Designing a nanobody against an Enterococcaceae glutaredoxin domain-containing protein

Target sequence: MKTQQLTIYTRPTCLDCQDLKLFLNENNVAYLLKEVATGSQEEEELIALTGNRIVPTLHFQPKGLFKKAQLFTGFAANRQAIIKLLTLA

Starting nanobody, numbered sequentially along the chain: DVQLVESGGGLVQAGGSLGLSCAASGTVSSDNIMGWYRQAPGKQREMVATSYPGRPPVYADSAKGRFTISRDNAKNTVYLQMNSLKPEDTAVYYCNYIDRESPNVLILYWGQGTQVTVSS

Predicted structure:
Amino acid sequence: MKTQQLTIYTRPTCLDCQDLKLFLNENNVAYLLKEVATGSQEEEELIALTGNRIVPTLHFQPKGLFKKAQLFTGFAANRQAIIKLLTLA
Amino acid sequence: DVQLVESGGGLVQAGGSLGLSCAASGTVSSDNIMGWYRQAPGKQREMVATSYPGRPPVYADSAKGRFTISRDNAKNTVYLQMNSLKPEDTAVYYCNYIDRESPNVLILYWGQGTQVTVSS
């Protein structure tokens, strides 16, 4: 964990989401969990950020004066990029 | 990188109107999402309005019927017209710019914000 806040958008029945949570917990990565339900505020946030409802979505927001963030659609699809980003922290 | 410049904030009496603008410059694309968020003291940043390429805009319930987002694609500028303002609209208003870096990765930029204060 470094100078970034990680938020993950998930659904309970999503296998890729379950894999992501296990991976983050195993590696002691702190995150804010947002469970997405149809019509919820969390779903509206996800759509506003991505234009879709795809979970899991990882939002890496820098703290402090940084104004640039990254969002990853899918854990398995981005596994190596996510690992690299977390180890650079 | 993308730079965002917001303008138009200020002090206004309840019932009044303000127009915000946000100009994006730098490595801008044609298929970007731009939007307006706000953050009142002690609260989380919340979406107000979002402009999508090729789709109708989306508004938070608190903004529907009072706020209008519009866009000038030639200038890479998004606007927020705010009418019938209420004291609860008092917040720092932030512009954002979201673009696709690769099929599964998005990059999000935030502006520095502009203060809107609505007096009773």
């Amino acid at each position: 964990m470094k100078t970034q806040q990680l938020t993950i958008y998930t659904r309970p029945t999503c296998l890729d989401c379950q894999d992501l949570k296990l991976f983050l917990n195993e590696n002691n990565v702190a995150y804010l969990l947002k469970e997405v339900a149809t019509g919820s505020q969390e779903e509206e946030e996800l759509i506003a950020l991505t234009g879709n409802r795809i979970v899991p979505t990882l939002h890496f927001q820098p703290k402090g004066l940084f104004k640039k963030a990254q969002l990853f659609t899918g854990f398995a699809a981005n596994r190596q990029a996510i690992i690299k980003l977390l180890t650079l922290a | 990188d993308v730079q965002l410049v917001e303008s138009g904030g200020g002090l206004v009496q309840a019932g009044g109107s303000l127009g915000l603008s946000c100009a994006a410059s730098g490595t801008v694309s044609s298929d970007n999402i731009m939007g307006w968020y706000r953050q009142a003291p002690g609260k989380q940043r919340e979406m107000v309005a979002t402009s999508y390429p090729g789709r109708p805009p989306v508004y938070a319930d608190s903004a529907k019927g009072r706020f209008t987002i519009s866009r000038d694609n030639a200038k890479n500028t998004v606007y927020l017209q705010m009418n019938s303002l209420k004291p609860e609209d008092t917040a720092v208003y932030y512009c954002n710019y979201i673009d696709r870096e690769s099929p599964n990765v998005l990059i999000l930029y935030w502006g520095q914000g502009t203060q809107v204060t609505v007096s009773s």

All structures and binding outcomes here are computational predictions, and none has been measured.

1. What does M34R/Y52F/N104T do to the starting nanobody? Predicted binding is greatly improved, and this mutant becomes the best design so far. Phe52 gives up the tyrosine's hydrogen bond to the backbone of target Ile47 and instead lies against Ile47 and Ala48, keeping Gly51. Thr104 retains the backbone bond to target Thr73 and adds a hydrogen bond to Asn78. Binder Ile33 now meets target Thr50, while Arg34 makes no lasting contact. No single replacement can be given the credit.

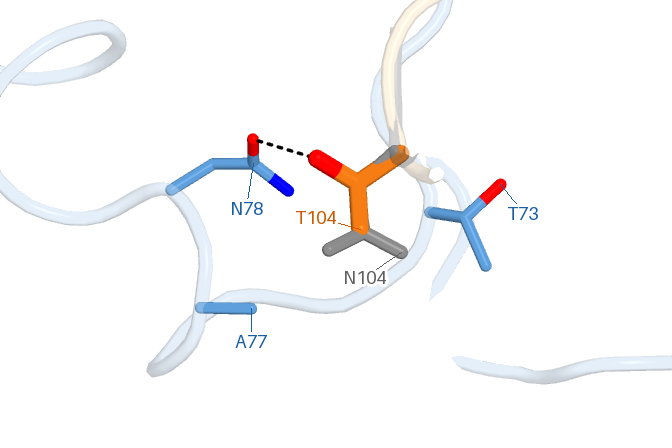
N104T is shown near target Thr73, Ala77 and Asn78, with the old side chain gray, the new one orange and target residues blue. Throughout, dashed lines are the polar contacts of just the one model drawn; the description keeps to bonds found in a majority of the models.

2. Does V28I, in CDR1, make a difference? Predicted binding is essentially unchanged, so Val28 stays. Neither side chain has a steady contact with the target.

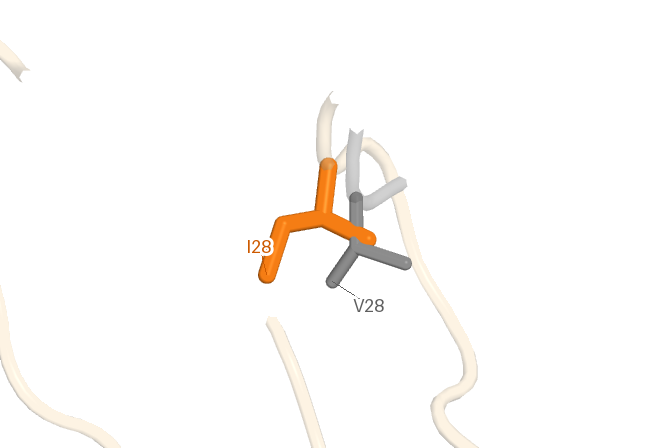
V28I is shown with no target residue close enough to draw.

3. How does F52S/V105I/L106W fare? Predicted affinity falls sharply, and the mutant is dropped. The small Ser52 loses the ring's contacts with target Ile47, Ala48 and Gly51. Ile105 still meets target Phe72, and Trp106 keeps the leucine's contacts with target Thr50 and Leu71. The missing ring is the most visible explanation, although the tryptophan's bulk may also contribute.

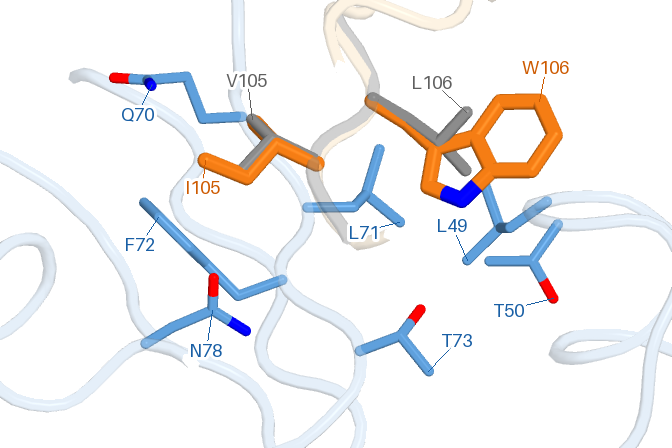
L106W and V105I appear with target Thr50, Leu71 and Phe72.

4. What happens with V58L, in CDR2? Predicted affinity rises, and Leu58 joins the first three replacements in the best design so far. Valine had no stable contact, whereas leucine rests against Glu44 and Ala48 on a target helix. One extra carbon seems to give the side chain enough reach to extend the interface.

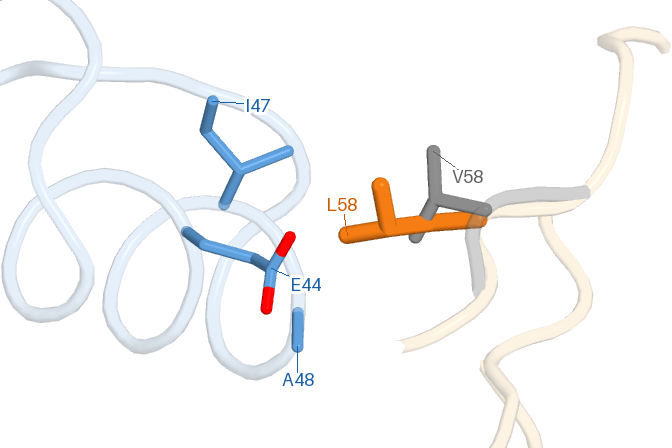
V58L is drawn beside target Glu44, Ile47 and Ala48.

5. What is the effect of R55Q? The mutant performs about the same in silico and is not kept. Arg55 hydrogen-bonds to the backbone of target Gly51, while glutamine finds no regular partner, so that bond appears dispensable. Binder Phe52 touches target Ala48 here, a contact that comes and goes between models.

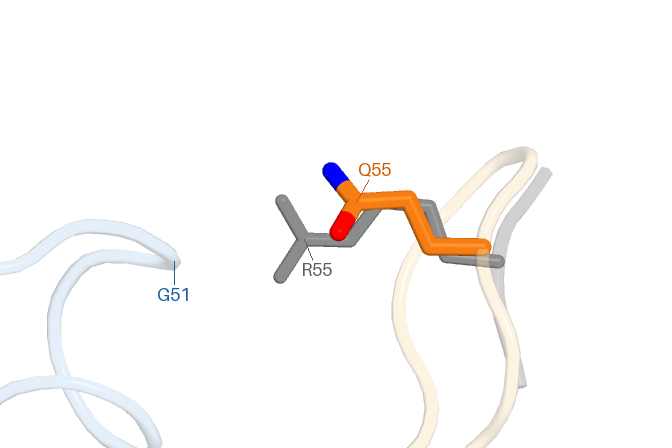
R55Q is shown with target Gly51.

6. Does a larger ring, Y59W, change anything? Predicted affinity holds level, and Tyr59 remains. Both rings only graze target Glu44, which suggests that this CDR2 position lies at the edge of the interface.

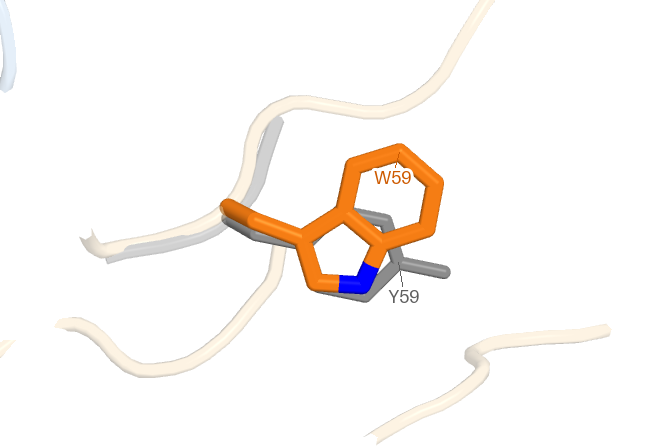
Y59W appears without any target residue in drawing range.

7. How does the polar replacement I107N fare in CDR3? It leaves predicted binding about where it was, and Ile107 stays. Isoleucine lies against target Lys68 and Gln70; asparagine keeps the first contact and hydrogen-bonds to Gln70. These target side chains have polar tips on hydrocarbon stems, which may let them accept either kind of neighbour.

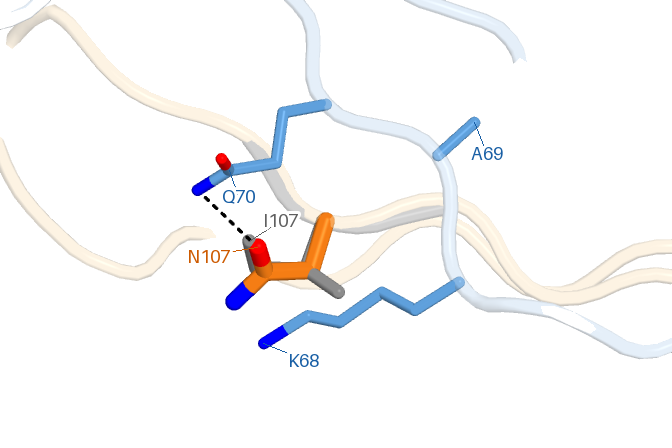
I107N is seen alongside target Lys68, Ala69 and Gln70.

8. What comes of F52D/L58W/L108I? It is a far poorer predicted binder and is discarded. Asp52 loses target Ile47 and only brushes Gly51. Trp58 trades the leucine's packing for a hydrogen bond to target Glu44, and binder Met47 shifts from that residue to target Glu45 and Ala48. Ile108 keeps the leucine's contacts and adds target His59. The harm probably lies in CDR2, where a charge replaces a nonpolar ring and the fit against the helix is rearranged.

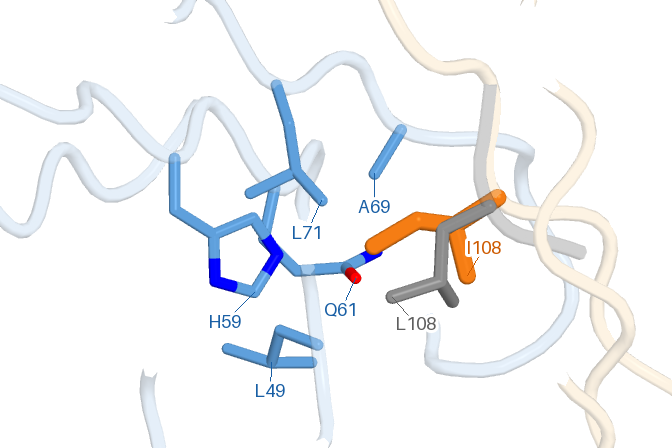
L108I is shown among target Leu49, His59, Ala69 and Leu71.

9. What about F52Q/R100K/L108F? Predicted binding is greatly reduced, and none of it is kept. Beforehand, Phe52 covered target Ile47 and Gly51, Arg100 skimmed target Thr50, and Leu108 sat against target Ala69 and Leu71. The mutant cannot be placed reliably on the target, so there are no new contacts to show which replacement is responsible.

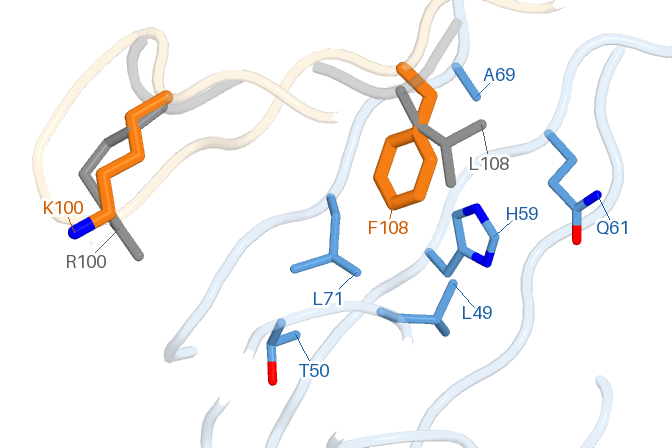
L108F and R100K appear with target Thr50, His59, Ala69 and Leu71.

10. What does Y109P do on its own? It underperforms severely in silico and is rejected. Tyr109 lay against target Lys68, and the mutant has no dependable modelled complex. The flanking binder residues, Leu108 and Trp110, make backbone hydrogen bonds to target Ala69 and Lys67 in the starting design. Proline restricts the backbone and lacks an amide hydrogen, so it plausibly distorts this strand-like pairing.

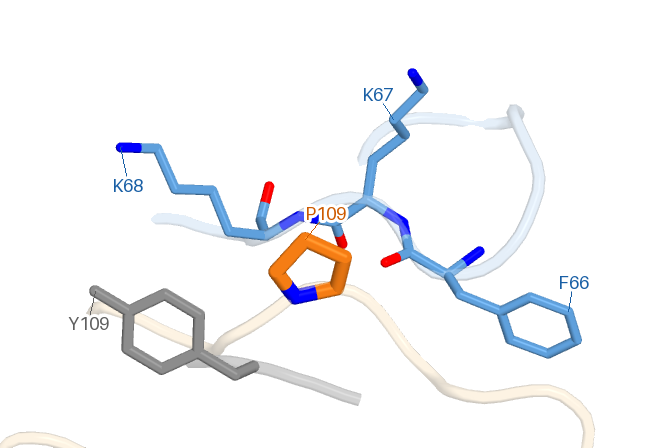
Y109P is laid onto the earlier design's pose beside target Phe66, Lys67 and Lys68.

11. How does T104N/L106V/Y109W compare with the best design so far? Predicted affinity falls, and the mutant is set aside. Returning to Asn104 removes the hydrogen bond to target Asn78, and the shorter Val106 holds target Leu71 but loses Thr50. Trp109 still meets target Lys68. Binder Met47 and Leu58 also lose helix contacts, though Phe52 and Arg100 gain others. The losses at 104 and 106 are plausible causes, but their effects cannot be separated.

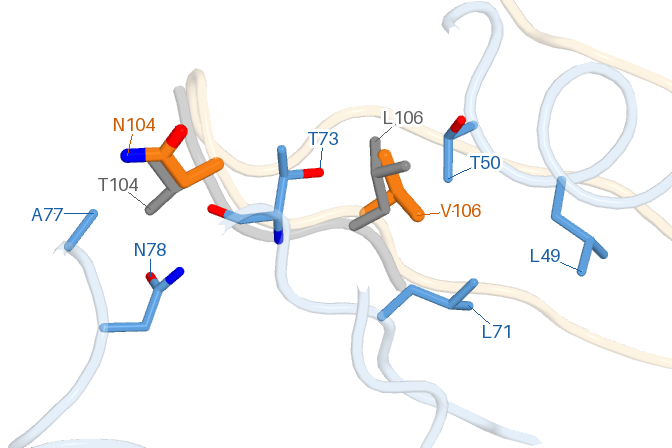
L106V and T104N are drawn with target Thr50, Leu71, Thr73 and Asn78.

12. What follows from V105R/I107M/L108M? Predicted binding drops steeply, so the original residues stay. They lined a target strand and its adjoining loop: Val105 at Phe72, Ile107 at Lys68 and Gln70, and Leu108 at Ala69 and Leu71. No trustworthy arrangement emerges for the mutant. A long, charged arginine may suit target Phe72 poorly, but that is conjecture.

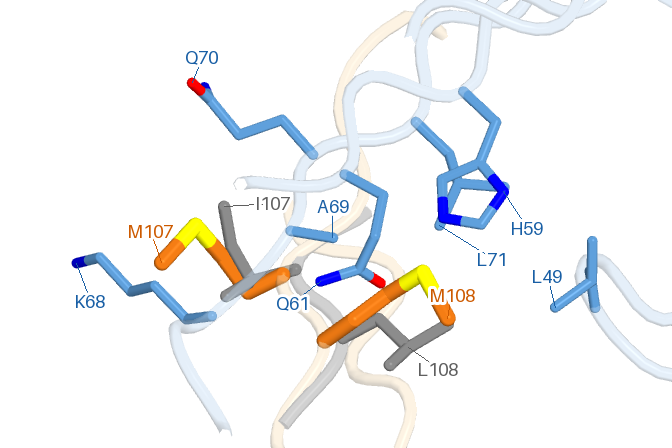
L108M and I107M are overlaid on the earlier design's pose near target Lys68, Ala69, Gln70 and Leu71.

13. Does R55M shift the prediction? Predicted binding is effectively unchanged, and Arg55 is retained. Methionine exchanges the hydrogen bond to target Gly51 for a glancing touch, while binder Phe52 again meets target Ala48. As with glutamine, losing the charge and the bond seems to cost little.

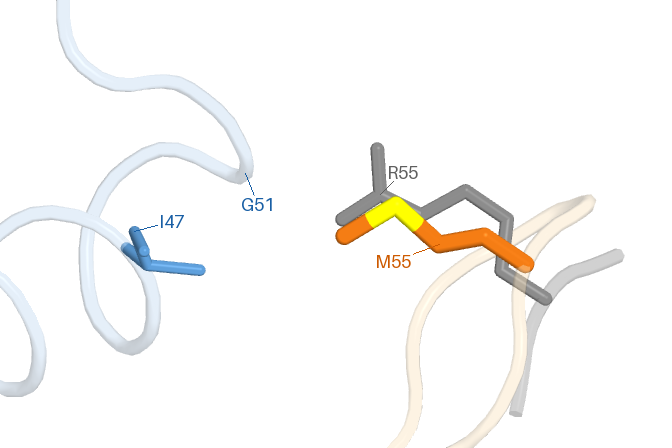
R55M is shown near target Ile47 and Gly51.

14. How does L108M behave alone? It is an equivalent predicted binder and is not adopted. Met108 preserves the backbone bond to target Ala69 and the packing with Ala69 and Leu71, and also reaches target Leu49 and His59. The added contacts bring no evident gain. This tolerance suggests that mutant 12 suffered from its other replacements or from the combination.

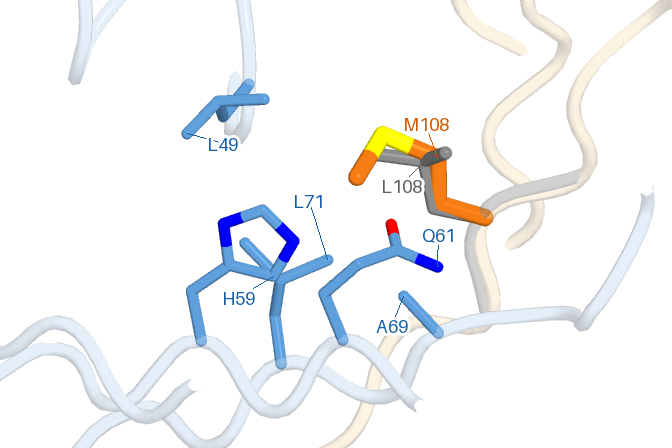
L108M appears among target Leu49, His59, Ala69 and Leu71.

15. What is the result of I33Q/F52W/V105I? The mutant underperforms by a wide margin in silico and is dropped. Gln33 replaces nonpolar contact with target Thr50 by a hydrogen bond to the Ala48 backbone. Trp52 touches target Thr50 and Gly51, but bonds to the Ile47 backbone instead of packing there, much as the starting tyrosine did. Ile105 stays against target Phe72. Hydrogen bonds may be poor substitutes for packing on this helix, since polar groups must shed water to form them.

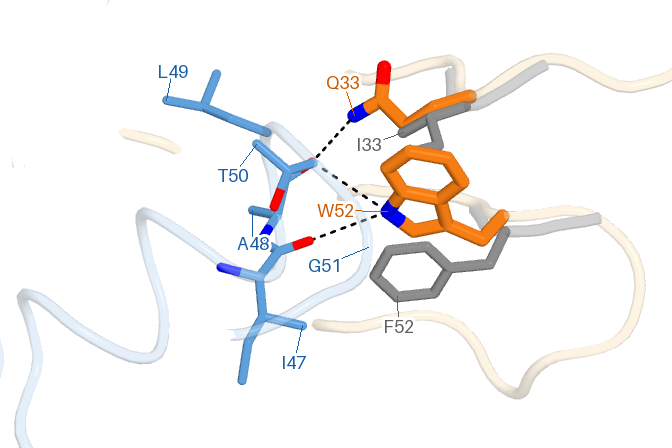
F52W and I33Q are seen with target Ile47, Ala48, Thr50 and Gly51.

16. Where does T50Q/I98L/L108I lead? Predicted affinity falls a long way, and nothing is carried forward. Binder Gln50 keeps the threonine's contact with target Ala48 and adds a hydrogen bond to its backbone, Leu98 still meets target Leu49, and Ile108 adds target His59. These local contacts do not explain the result. Elsewhere, Leu106 loses target Thr50 and Trp110 loses its hydrogen bond to target Gln61, hinting at a shift in the overall fit.

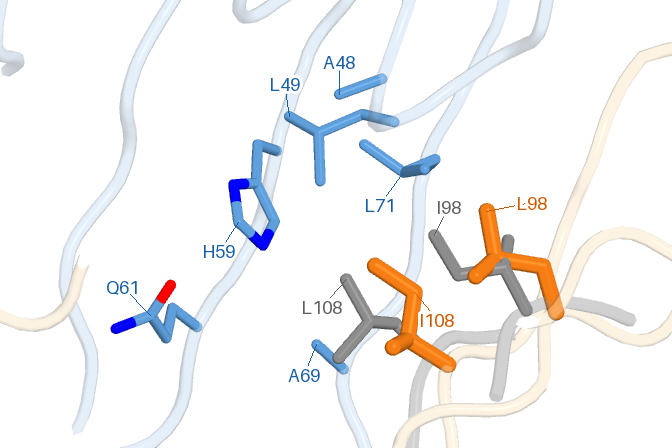
L108I and I98L are shown with target Leu49, His59, Gln61 and Leu71.

17. What does Y59L/L108I/Y109F bring? Predicted binding is much the same, so the best design so far stands. Leu59, like tyrosine, hardly reaches target Glu44. Phe109 maintains the contact with target Lys68, suggesting that the hydroxyl is unnecessary. Ile108 again keeps the leucine's contacts and adds target His59, and it now looks unlikely to explain mutants 8 and 16 by itself.

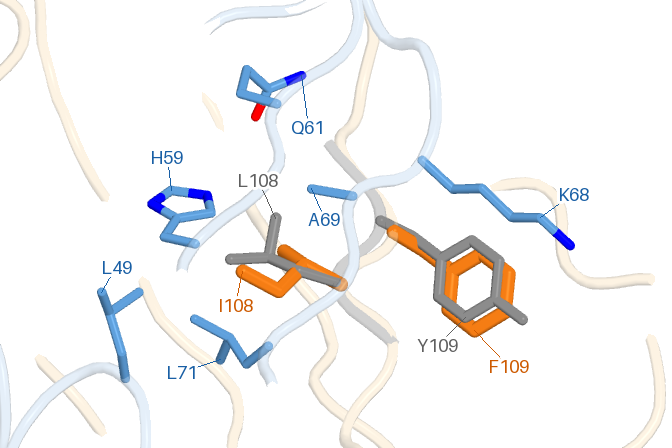
L108I and Y109F appear beside target His59, Lys68, Ala69 and Leu71.

18. How does G54Y/I98V/T104G turn out? It is a poorer predicted binder and is not retained. Position 54 has no steady target contact before or after. The smaller Val98 only skims target Leu49 and Leu71, where isoleucine rested against Leu49. Gly104 keeps the backbone bond to target Thr73 but loses the bond to Asn78. Either trimmed side chain could be responsible, and a new hydrogen bond from binder Glu101 to target Gln70 apparently fails to compensate.

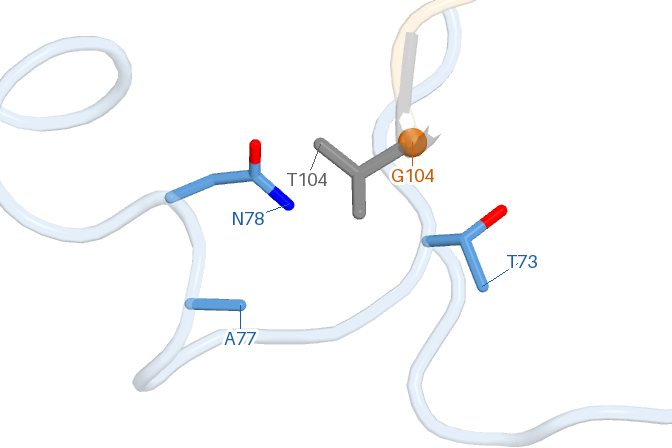
T104G is drawn near target Thr73, Ala77 and Asn78.

19. What happens with L106V/L108M/Y109L? Predicted binding is reduced, and the mutant is set aside. As in mutant 11, Val106 loses target Thr50 and binder Leu58 loses target Ala48, while Arg100 gains a bond to the target's Thr50 backbone. Leu109 makes only faint contact with target Phe66 and Lys68, and Met108 again reaches target Leu49 and His59. Because L108M was neutral alone, the lost packing at 106 or 109 is the likelier cause.

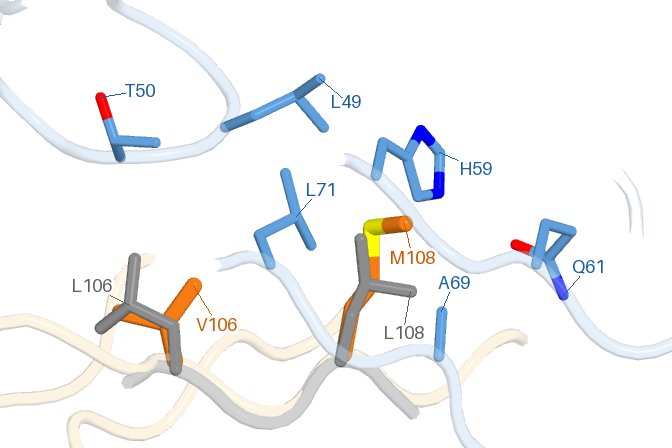
L108M and L106V are shown with target Leu49, Thr50, His59 and Leu71.

The best design overall is mutant 4, which carries M34R/Y52F/V58L/N104T. It is a far better predicted binder than the starting nanobody, and its interface is modelled with confidence.

Final sequence: DVQLVESGGGLVQAGGSLGLSCAASGTVSSDNIRGWYRQAPGKQREMVATSFPGRPPLYADSAKGRFTISRDNAKNTVYLQMNSLKPEDTAVYYCNYIDRESPTVLILYWGQGTQVTVSS

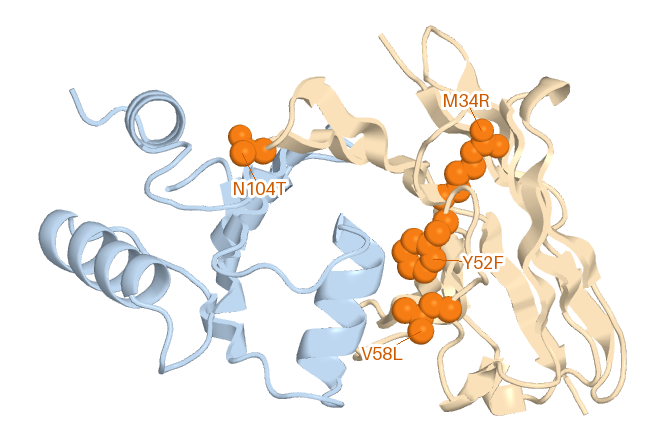
The whole final complex is shown with the target pale blue, the binder pale orange and the side chains that differ from the start as orange spheres.

The predictions favor a binder whose CDR3 runs along the target strand, with backbone hydrogen bonds from positions 104, 106 and 108 to target Thr73, Leu71 and Ala69. Threonine at 104 adds a bond to target Asn78. Nonpolar side chains with enough reach appear to suit the surrounding surface: Ile98 for target Leu49, Val105 for target Phe72, and Leu106 for target Thr50 and Leu71. Position 108 accepts leucine, isoleucine or methionine, and 109 accepts tyrosine or phenylalanine.

On the target helix, the predictions favor nonpolar packing from binder Ile33, Phe52 and Leu58, although only the benefit of Leu58 is shown in isolation. Binder positions 28, 55, 59 and 107 tolerate the replacements tried without gaining from them. The clearest thing to avoid is proline at 109. Every mutant that replaces Phe52 or shortens Ile98 or Leu106 also underperforms in silico, always alongside other changes, and new hydrogen bonds in those mutants do not rescue predicted binding.